# Minibinder mutations at the interface with B- and T-lymphocyte attenuator

Target, human B- and T-lymphocyte attenuator: KESCDVQLYIKRQSEHSILAGDPFELECPVKYCANRPHVTWCKLNGTTCVKLEDRQTSWKEEKNISFFILHFEPVLPNDNGSYRCSANFQSNLIESHSTTLYVTDVKSASERPSKDEMASEFHHHHHHHH

Starting minibinder: MKKKRDEKVIRIYRIYRRWMRKKYRQLKQANSPEKRAKLKKHIRRLRRRFAEYLFQKLGLGPAFFFFKLLQQ

Here is the predicted structure of the unmutated complex.
């Protein structure tokens, strides 16, 4: 009969910028009472959050909080969009704030080695080989 | 007209191949039935997500299969 709620701690308006092809993890921080709740991820499609089925998920436990993780191995361009996690507790649906993934599908010029890095490697002593 | 779409398909296909090679390497090295089962699930999930992207977002179902044959 204790007054205890499940809480999902995704920060309001959180955003992530990720390159397609890279790995990424969305974390849903969860506080709960005696038993760990069943948590799901969904993706917003208009006004509806569509439950993600058959996706790679896991739990990560820390001292006073657990994380329900949605894995992207790798991120693809159609992963772009907003996500929520949700849980049922005592017949009530509890939903988090949304978190947004901005997915870029091309590498930018900034991901090339800098000219300084190339010059630095060129300057020092070296082991030559044929 | 389709040149830009073809470049996207090739780029995404290279990402797919890179990740699939990594997963099959892991599968070859896995030493327990449980680990092997998890890796097989991940491979199936990745294949589904890649196909969903191509079929549903880019409209490249049969063309993708034909392109894959040309890369032999």
């Amino acid at each position: 009969k204790e007054s205890c709620d499940v809480q999902l701690y995704i920060k309001r308006q959180s955003e992530h910028s990720i390159l397609a092809g890279d790995p990424f993890e969305l974390e849903c921080p969860v506080k709960y009472c005696a038993n760990r709740p069943h948590v799901t991820w969904c993706k917003l499609n208009g006004t509806t959050c569509v439950k993600l089925e058959d996706r790679q998920t896991s739990w990560k436990e820390e001292k006073n909080i657990s994380f329900f993780i949605l894995h992207f191995e790798p991120v693809l361009p159609n992963d772009n969009g907003s996500y929520r996690c949700s849980a049922n507790f005592q017949s009530n649906l509890i939903e988090s704030h949304s978190t947004t993934l901005y997915v870029t599908d091309v590498k930018s010029a900034s991901e090339r080695p800098s000219k300084d890095e190339m010059a630095s490697e060129f300057h020092h002593h070296h082991h030559h080989h044929h | 007209m389709k040149k830009k779409r073809d470049e996207k398909v090739i780029r995404i296909y290279r990402i797919y191949r890179r990740w699939m090679r990594k997963k099959y390497r892991q599968l070859k090295q896995a030493n327990s039935p449980e680990k092997r089962a998890k890796l097989k699930k991940h491979i199936r999930r990745l294949r589904r997500r890649f196909a969903e992207y191509l079929f549903q977002k880019l409209g490249l179902g049969p063309a993708f299969f034909f392109f894959k044959l040309l890369q032999q």

All structures and effects on binding described here were computed, and none was measured.

## Binder helix 3 and the end of helix 2

Mutant 1 carried p.Phe64Lys, and its predicted binding was stronger than that of the starting design. Neither phenylalanine nor lysine at this helix 3 position held a steady contact with the target. The binder settled into a shifted pose, but no direct interaction accounted for the gain. This mutant became the working design.

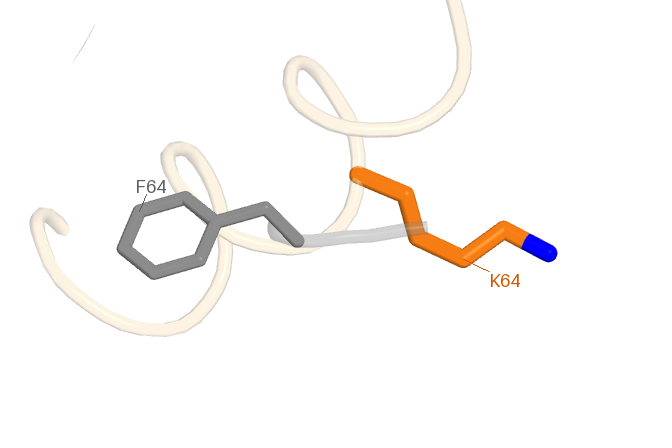
Position 64 in p.Phe64Lys, with the old binder laid onto the new pose, the old side chain gray and the new one orange; target residues, blue in the close-ups, are too distant to appear here. Only one of the repeated predictions is pictured each time, with dashes for its possible hydrogen bonds; the text counts only contacts that most of the models share.

Mutant 2, p.Leu60Glu, scored level with the working design and was not kept. This helix 3 position had no lasting target contact before or after, which probably explained why a charge could replace a hydrophobic side chain.

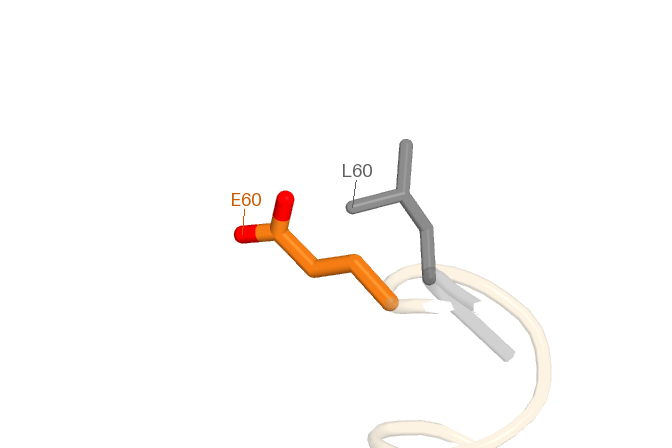
The p.Leu60Glu site, with no target residue near enough to draw.

For mutant 3, p.Lys57Ser, the predicted effect was neutral. Neither side chain engaged the target from helix 2. The pose moved, and binder Lys8 gained packing and a salt bridge with target Asp105, while binder His42 traded target Glu73 for target Gln56. These rearrangements brought no net benefit, and Lys57 stayed.

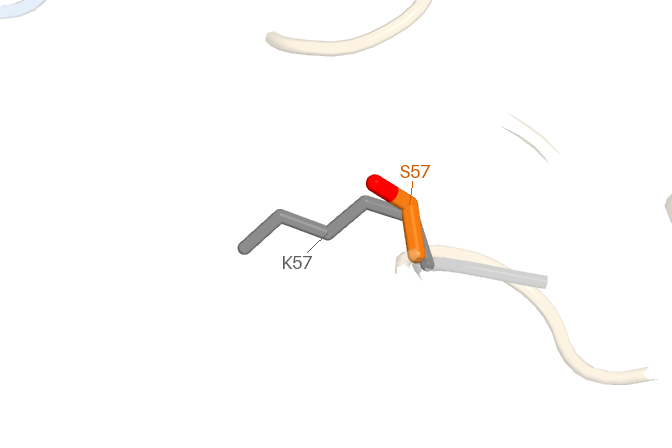
The p.Lys57Ser site, with the old binder laid onto the new pose and no target residue in range.

## Helix 1 and the surface around target Pro74 and Pro77

Mutant 4 combined p.Trp19Asn, p.Tyr24Ser, p.Tyr53Val and p.Gln72Asp, and scored far below the working design. In helix 1, Trp19 had lain against target Pro23, Glu73 and Pro74 and hydrogen-bonded to the backbone of target Gly21; asparagine reached only Pro74. In helix 2, Tyr53 had covered target Pro77 and Asn78, whereas valine met Leu76 and Asn78. Binder positions 24 and 72 made no steady contact in either form. The pose shifted, and binder Arg49 no longer packed against target Arg55. Aromatic rings stack well against proline, so their removal was a plausible cause, although neither was tested alone.

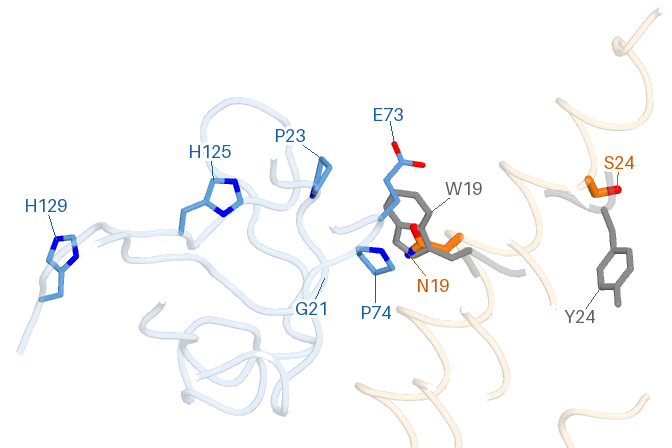
The p.Trp19Asn and p.Tyr24Ser sites with target Gly21, Pro23, Glu73, Pro74, His125 and His129.

With p.Arg17Met, p.Leu27Ile, p.Lys28Ile and p.Arg48Lys, mutant 5 left predicted binding essentially unchanged and was set aside. The three helix 1 positions remained free of steady target contacts. In helix 2, Arg48 had formed a salt bridge with target Asp54, which lysine did not maintain in the shifted pose. That bridge appeared dispensable, perhaps because binder Arg44 and Arg45 also paired with the same aspartate.

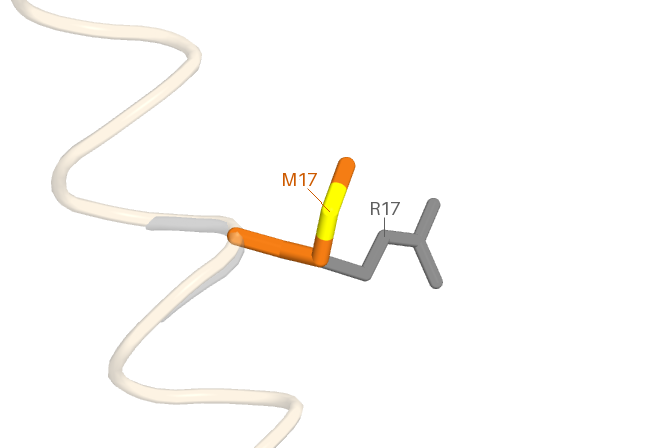
The p.Arg17Met site, with the old binder laid onto the new pose and no target residue close by.

Mutant 6 introduced p.Ile12Gly, p.Arg17Tyr, p.Tyr53Asp and p.Leu70Glu, and the predicted effect was negative. Binder Ile12 had packed against target Pro77, which glycine hardly reached. Aspartate at position 53 kept the contact with target Asn78 but also lost Pro77. Binder positions 17 and 70 stayed out of the interface, and binder Ile15 picked up target Ala20 as the pose moved. Uncovering the nonpolar proline ring may have caused the decline, as may glycine's tendency to destabilize helices.

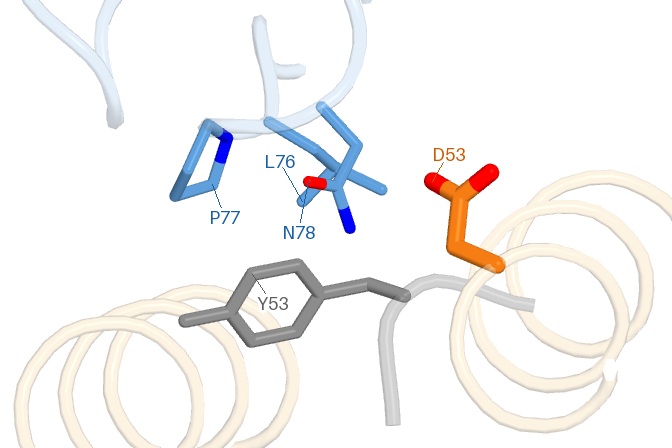
The p.Tyr53Asp site with target Leu76, Pro77 and Asn78.

Mutant 7, p.Arg14Gln, scored about the same as the working design and was not adopted. The helix 1 arginine had only grazed target Asp116, and glutamine made no steady contact. Although the pose shifted, so marginal an interaction seemed to contribute little.

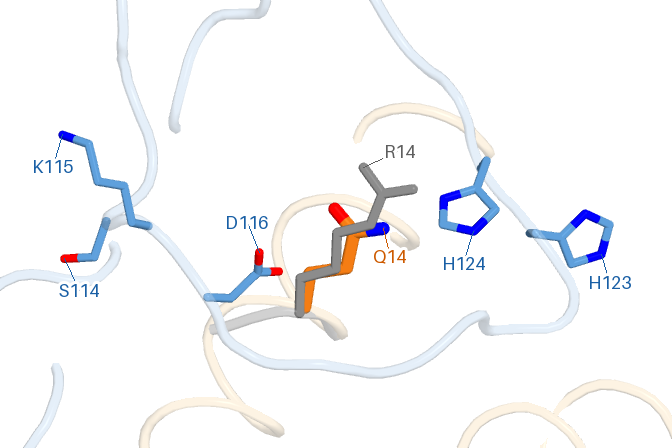
The p.Arg14Gln site with target Ser114, Lys115, Asp116, His123 and His124.

In mutant 8, p.Arg17Lys had no appreciable predicted effect. The exchange preserved the positive charge at a position with no stable target partner. Binder Ile15 gained packing against target Val106, without evident benefit, and Arg17 was retained.

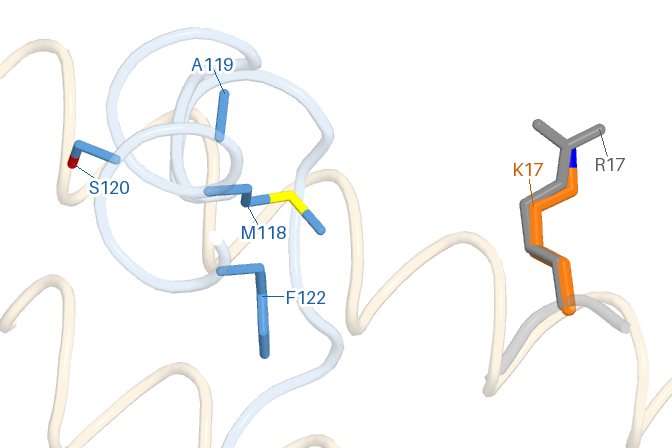
The p.Arg17Lys site with target Met118, Ala119, Ser120 and Phe122.

Mutant 9 brought together p.Lys4Glu, p.Ile12Met, p.Gln26Lys and p.Glu34Arg, and scored above the working design. Near the start of helix 1, Lys4 had lacked a steady partner, whereas glutamate packed against target Ser108 and Ser110 and hydrogen-bonded to the latter. Methionine at position 12 kept target Pro77 and also reached Val106, consistent with a longer, flexible side chain spanning two nonpolar groups. Binder positions 26 and 34 made no steady contact before or after.

The pose also shifted. Binder Glu7 gained packing on target Ser108 and a hydrogen bond to the backbone of target Ala109, binder Lys8 met target Val106, and binder His42 left target Glu73. The broader grip of helix 1 was a likely source of the gain, though no single mutation could be credited. All four were carried forward as the new working design.

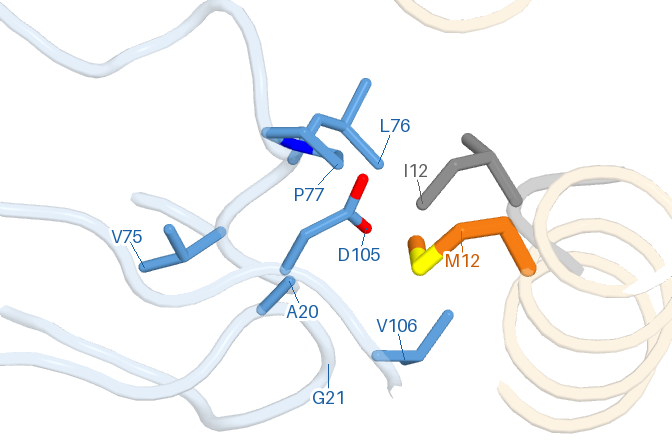
The p.Ile12Met site with target Ala20, Gly21, Val75, Leu76, Pro77, Asp105 and Val106.

## Helix 2 and the target's Asp54 loop

Mutant 10 contained p.Glu4Val, p.Lys23Arg, p.Arg44Phe and p.Arg45Tyr, and its predicted binding was much weaker. Valine lost the contacts of binder Glu4 with target Ser108 and Ser110. Arginine at position 23 preserved the salt bridge to target Glu73 but not lysine's hydrogen bond to its backbone. Binder Arg44 and Arg45 had both paired with target Asp54; phenylalanine made no steady contact, and tyrosine only rested against target Arg55. In the altered pose, binder Trp19 and Gln56 also lost their hydrogen bonds to target Gly21 and Asn78, respectively. The penalty probably reflected polar interactions failing at several sites together.

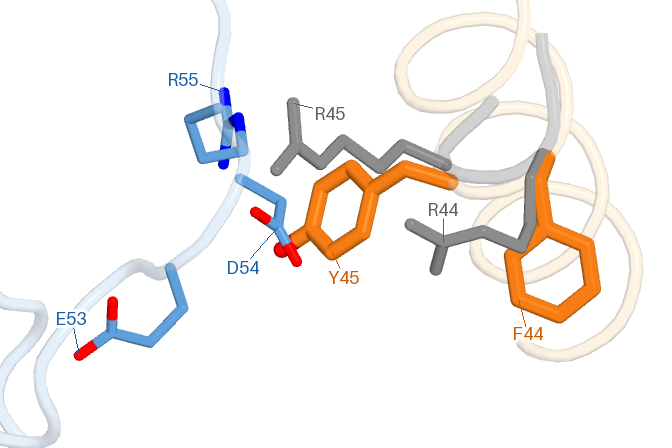
The p.Arg45Tyr and p.Arg44Phe sites with target Glu53, Asp54 and Arg55, the old binder laid onto the new pose.

The charge reversal p.Lys40Glu in mutant 11 made no real difference to predicted binding and was not kept. Although it lay in helix 2 near the binder's arginine cluster, position 40 had no steady target contact with either charge.

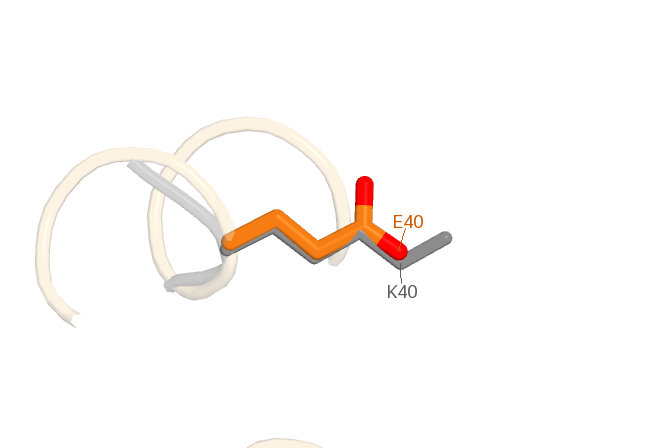
The p.Lys40Glu site, with no target residue within drawing distance.

Mutant 12 carried p.Arg45Val alone and scored on a par with the working design, which was retained. Valine gave up the salt bridge and backbone hydrogen bond to target Asp54 but still packed against Asp54 and Arg55. Binder Lys41 also came into contact with that aspartate, while binder Arg11 lost target Val106 and binder Trp19 lost its hydrogen bond to target Gly21. The charge of Arg45 was therefore not essential, possibly because neighboring basic residues compensated. Its loss alone was unlikely to explain mutant 10.

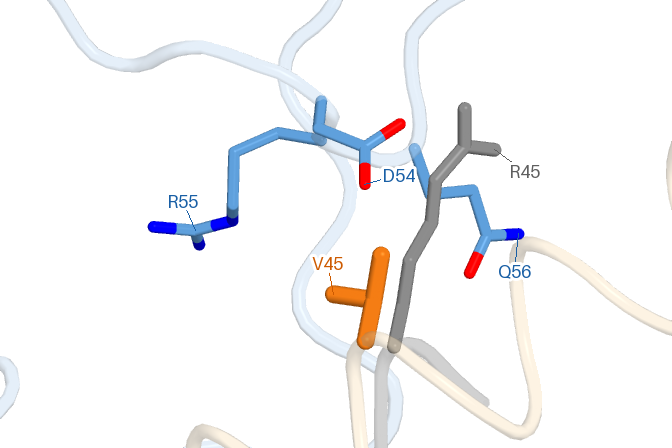
The p.Arg45Val site with target Asp54, Arg55 and Gln56.

## Polar contacts along the binder and their surroundings

For mutant 13, comprising p.Glu7Asn, p.Lys23Ala, p.Arg44Tyr and p.Arg49Met, the predicted effect was strongly negative. No reliable pose emerged, so only the former contacts could be examined. Binder Glu7 had engaged target Ser108 and Ala109, while binder Lys23 and Arg44 had paired with target Glu73 and Asp54, respectively. From helix 2, Arg49 had formed a salt bridge with target Asp79, hydrogen-bonded to the backbone of Pro74 and packed against Leu76 and Arg55, despite sharing the latter's charge. Methionine could imitate that packing but not the polar bonds, one of several possible reasons for the result.

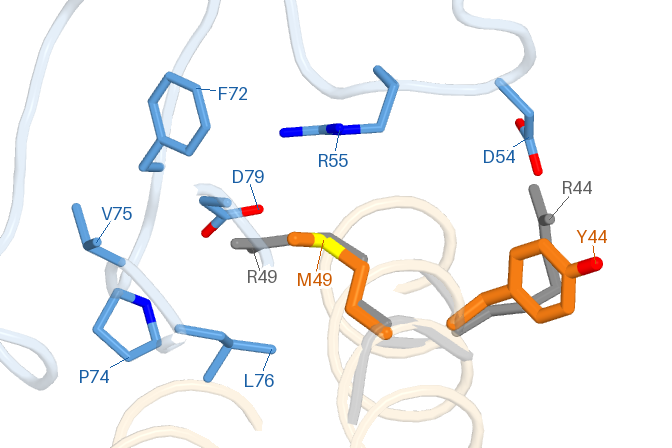
The p.Arg49Met and p.Arg44Tyr sites laid onto the working design's pose, with target residues including Asp54, Arg55, Pro74, Leu76 and Asp79.

Predicted binding held steady in mutant 14, p.Leu39Ala. Neither side chain at this helix 2 position had a persistent target contact, so the lost bulk apparently mattered little to the interface. Leucine was kept.

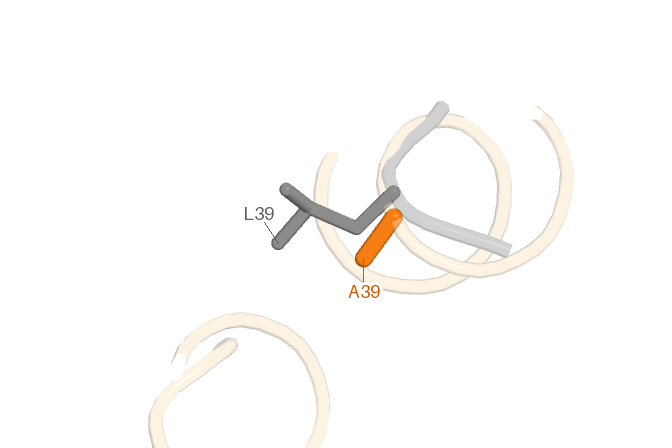
The p.Leu39Ala site, with no target residue nearby to show.

Mutant 15 altered helix 2 with p.Leu46Thr, p.Arg48Ala, p.Arg49Lys and p.Gln56Glu, and scored far below the working design. Its placement on the target was too uncertain to assign contacts. Previously, binder Leu46 had packed against target Pro74, binder Arg48 had paired with target Asp54, and binder Gln56 had packed against and hydrogen-bonded to target Asn78. Lysine preserved the charge at position 49 but lacked arginine's broad guanidinium group, which may have been needed to reach target Asp79 and the Pro74 backbone together. The accompanying mutations left that interpretation open.

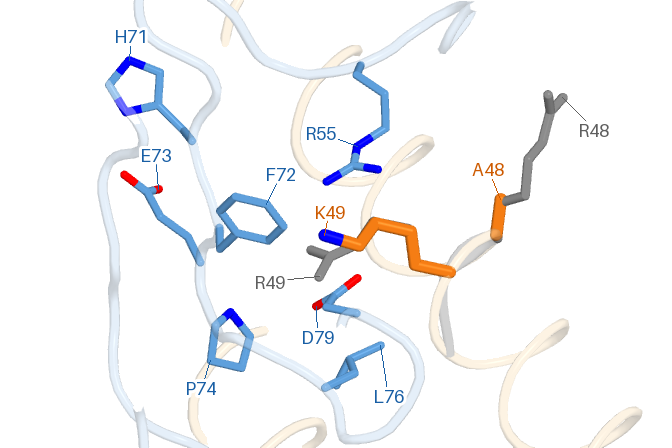
The p.Arg49Lys and p.Arg48Ala sites laid onto the working design's pose, with target residues including Arg55, Glu73, Pro74, Leu76 and Asp79.

The mutations p.Glu4Trp, p.Arg45Glu, p.Arg49Leu and p.Glu52Asp gave mutant 16 much weaker predicted binding. Again, no dependable pose was obtained. Tryptophan replaced the binder's hydrogen-bonding partner for target Ser110, and leucine could not reproduce the polar bonds of binder Arg49. Glutamate at position 45 put a negative charge where arginine had faced target Asp54, which may have been harder to accommodate than neutral valine. Binder Glu52 had only brushed target Asn78.

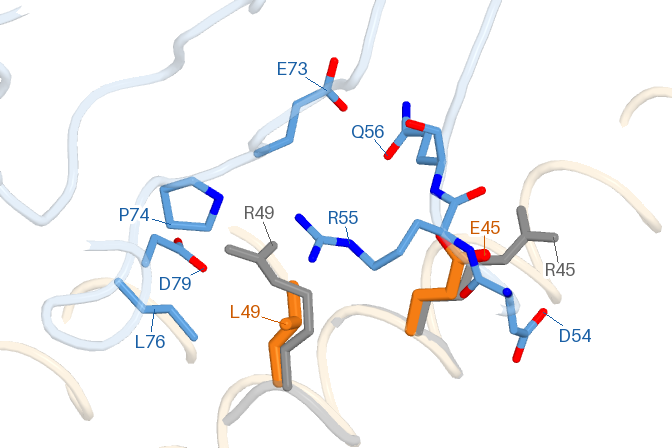
The p.Arg49Leu and p.Arg45Glu sites laid onto the working design's pose, with target residues including Asp54, Arg55, Pro74, Leu76 and Asp79.

Mutant 17, p.Leu70Met, scored no differently from the working design and was not taken forward. Both hydrophobic residues in helix 3 lacked steady target contacts. Binder Lys8 stopped packing against target Lys107, at no apparent cost.

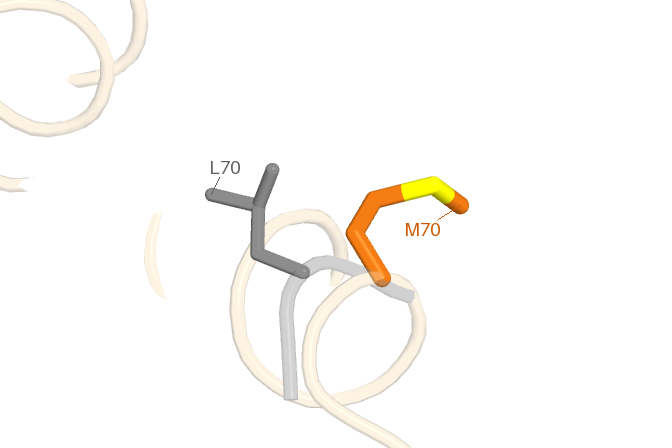
The p.Leu70Met site, with no target residue close enough to include.

In mutant 18, p.Met12Phe, p.Arg45Asn, p.Arg49Lys and p.Tyr53Met together had a large negative predicted effect. The binder could not be placed with confidence. Binder Met12 and Tyr53 had both covered target Pro77, with Met12 also touching Val106, and their replacements differed in shape while remaining largely nonpolar. The two arginines had engaged target Asp54 and Asp79. Since position 45 had tolerated valine, suspicion fell more on Arg49 and the packing around target Pro77, but these could not be separated.

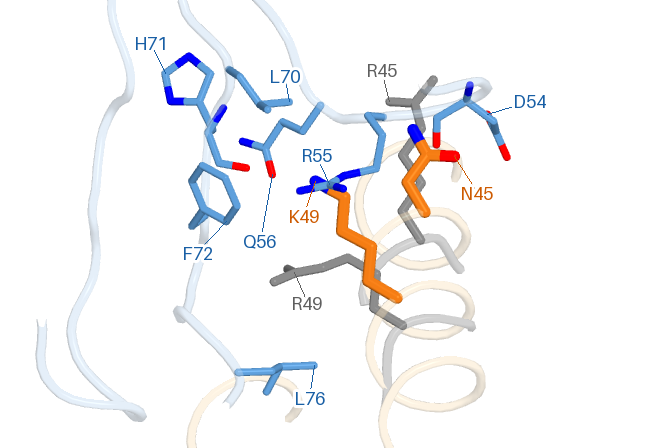
The p.Arg49Lys and p.Arg45Asn sites laid onto the working design's pose, with target residues including Asp54, Arg55, Gln56 and Leu76.

Mutant 19 combined p.Ile15Val, p.Lys23Phe, p.Arg45Met and p.Glu52Asp, and its predicted binding was weaker. Valine kept the contact of binder Ile15 with target Gly21 and added Pro74. Phenylalanine scarcely met target Glu73, where Lys23 had made a salt bridge and a backbone hydrogen bond. Methionine at position 45 retained packing against target Asp54 and Arg55 without the polar bonds, and position 52 still only skimmed target Asn78. Elsewhere, binder Arg44 lost its bridge to target Asp54, binder Glu4 its hydrogen bond to target Ser110, and binder Lys8 its packing on target Lys107. Reduced pairing with both acidic target residues was a reasonable, though unproven, explanation.

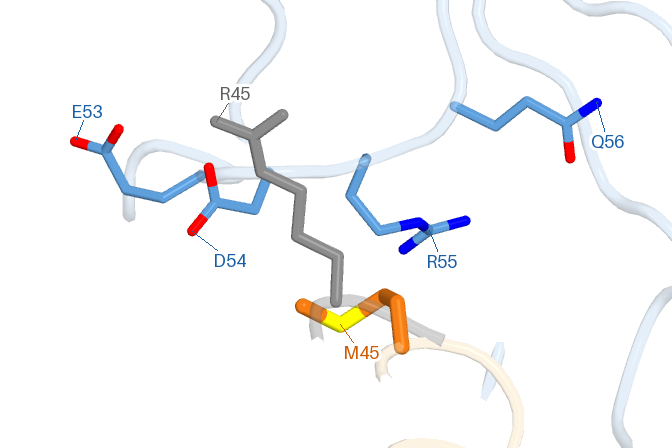
The p.Arg45Met site with target Glu53, Asp54, Arg55 and Gln56.

## The interface as a whole

The best design was mutant 9, which carried p.Lys4Glu, p.Ile12Met, p.Gln26Lys, p.Glu34Arg and p.Phe64Lys. It scored far above the starting design, and its interface was predicted with confidence.

Final sequence: MKKERDEKVIRMYRIYRRWMRKKYRKLKQANSPRKRAKLKKHIRRLRRRFAEYLFQKLGLGPAKFFFKLLQQ

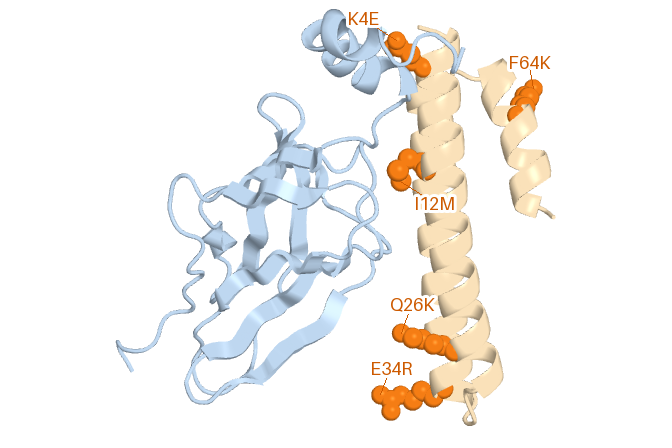
The final complex, with the target pale blue, the binder pale orange and the side chains that differ from the start as orange spheres.

The predictions favored substantial nonpolar side chains over the target's loop prolines: binder Trp19 against Pro23 and Pro74, Leu46 against Pro74, and Met12 and Tyr53 against Pro77. They also favored extending helix 1 contacts along target residues 106 to 110, through Met12 and the hydrogen-bonding Glu4 and Glu7, supported by binder Lys8 and Arg11.

Around this packing, the preferred side chains were basic ones facing target acids: binder Arg49 at Asp79, Lys23 at Glu73, and an arginine cluster at Asp54. Every mutant that replaced Arg49, even with lysine, lacked a reliable pose, and every one that replaced Lys23, Arg44 or Tyr53 scored lower. These changes always came with others, so their individual weights remained uncertain. The charge at position 45 or 48 could be spared, and single changes at binder positions 14, 17, 39, 40, 57, 60 and 70 made little difference.

On this computed evidence, the changes to avoid were shrinking the side chains that covered the target's prolines, replacing Arg49, and removing several partners of the target's acidic residues at once.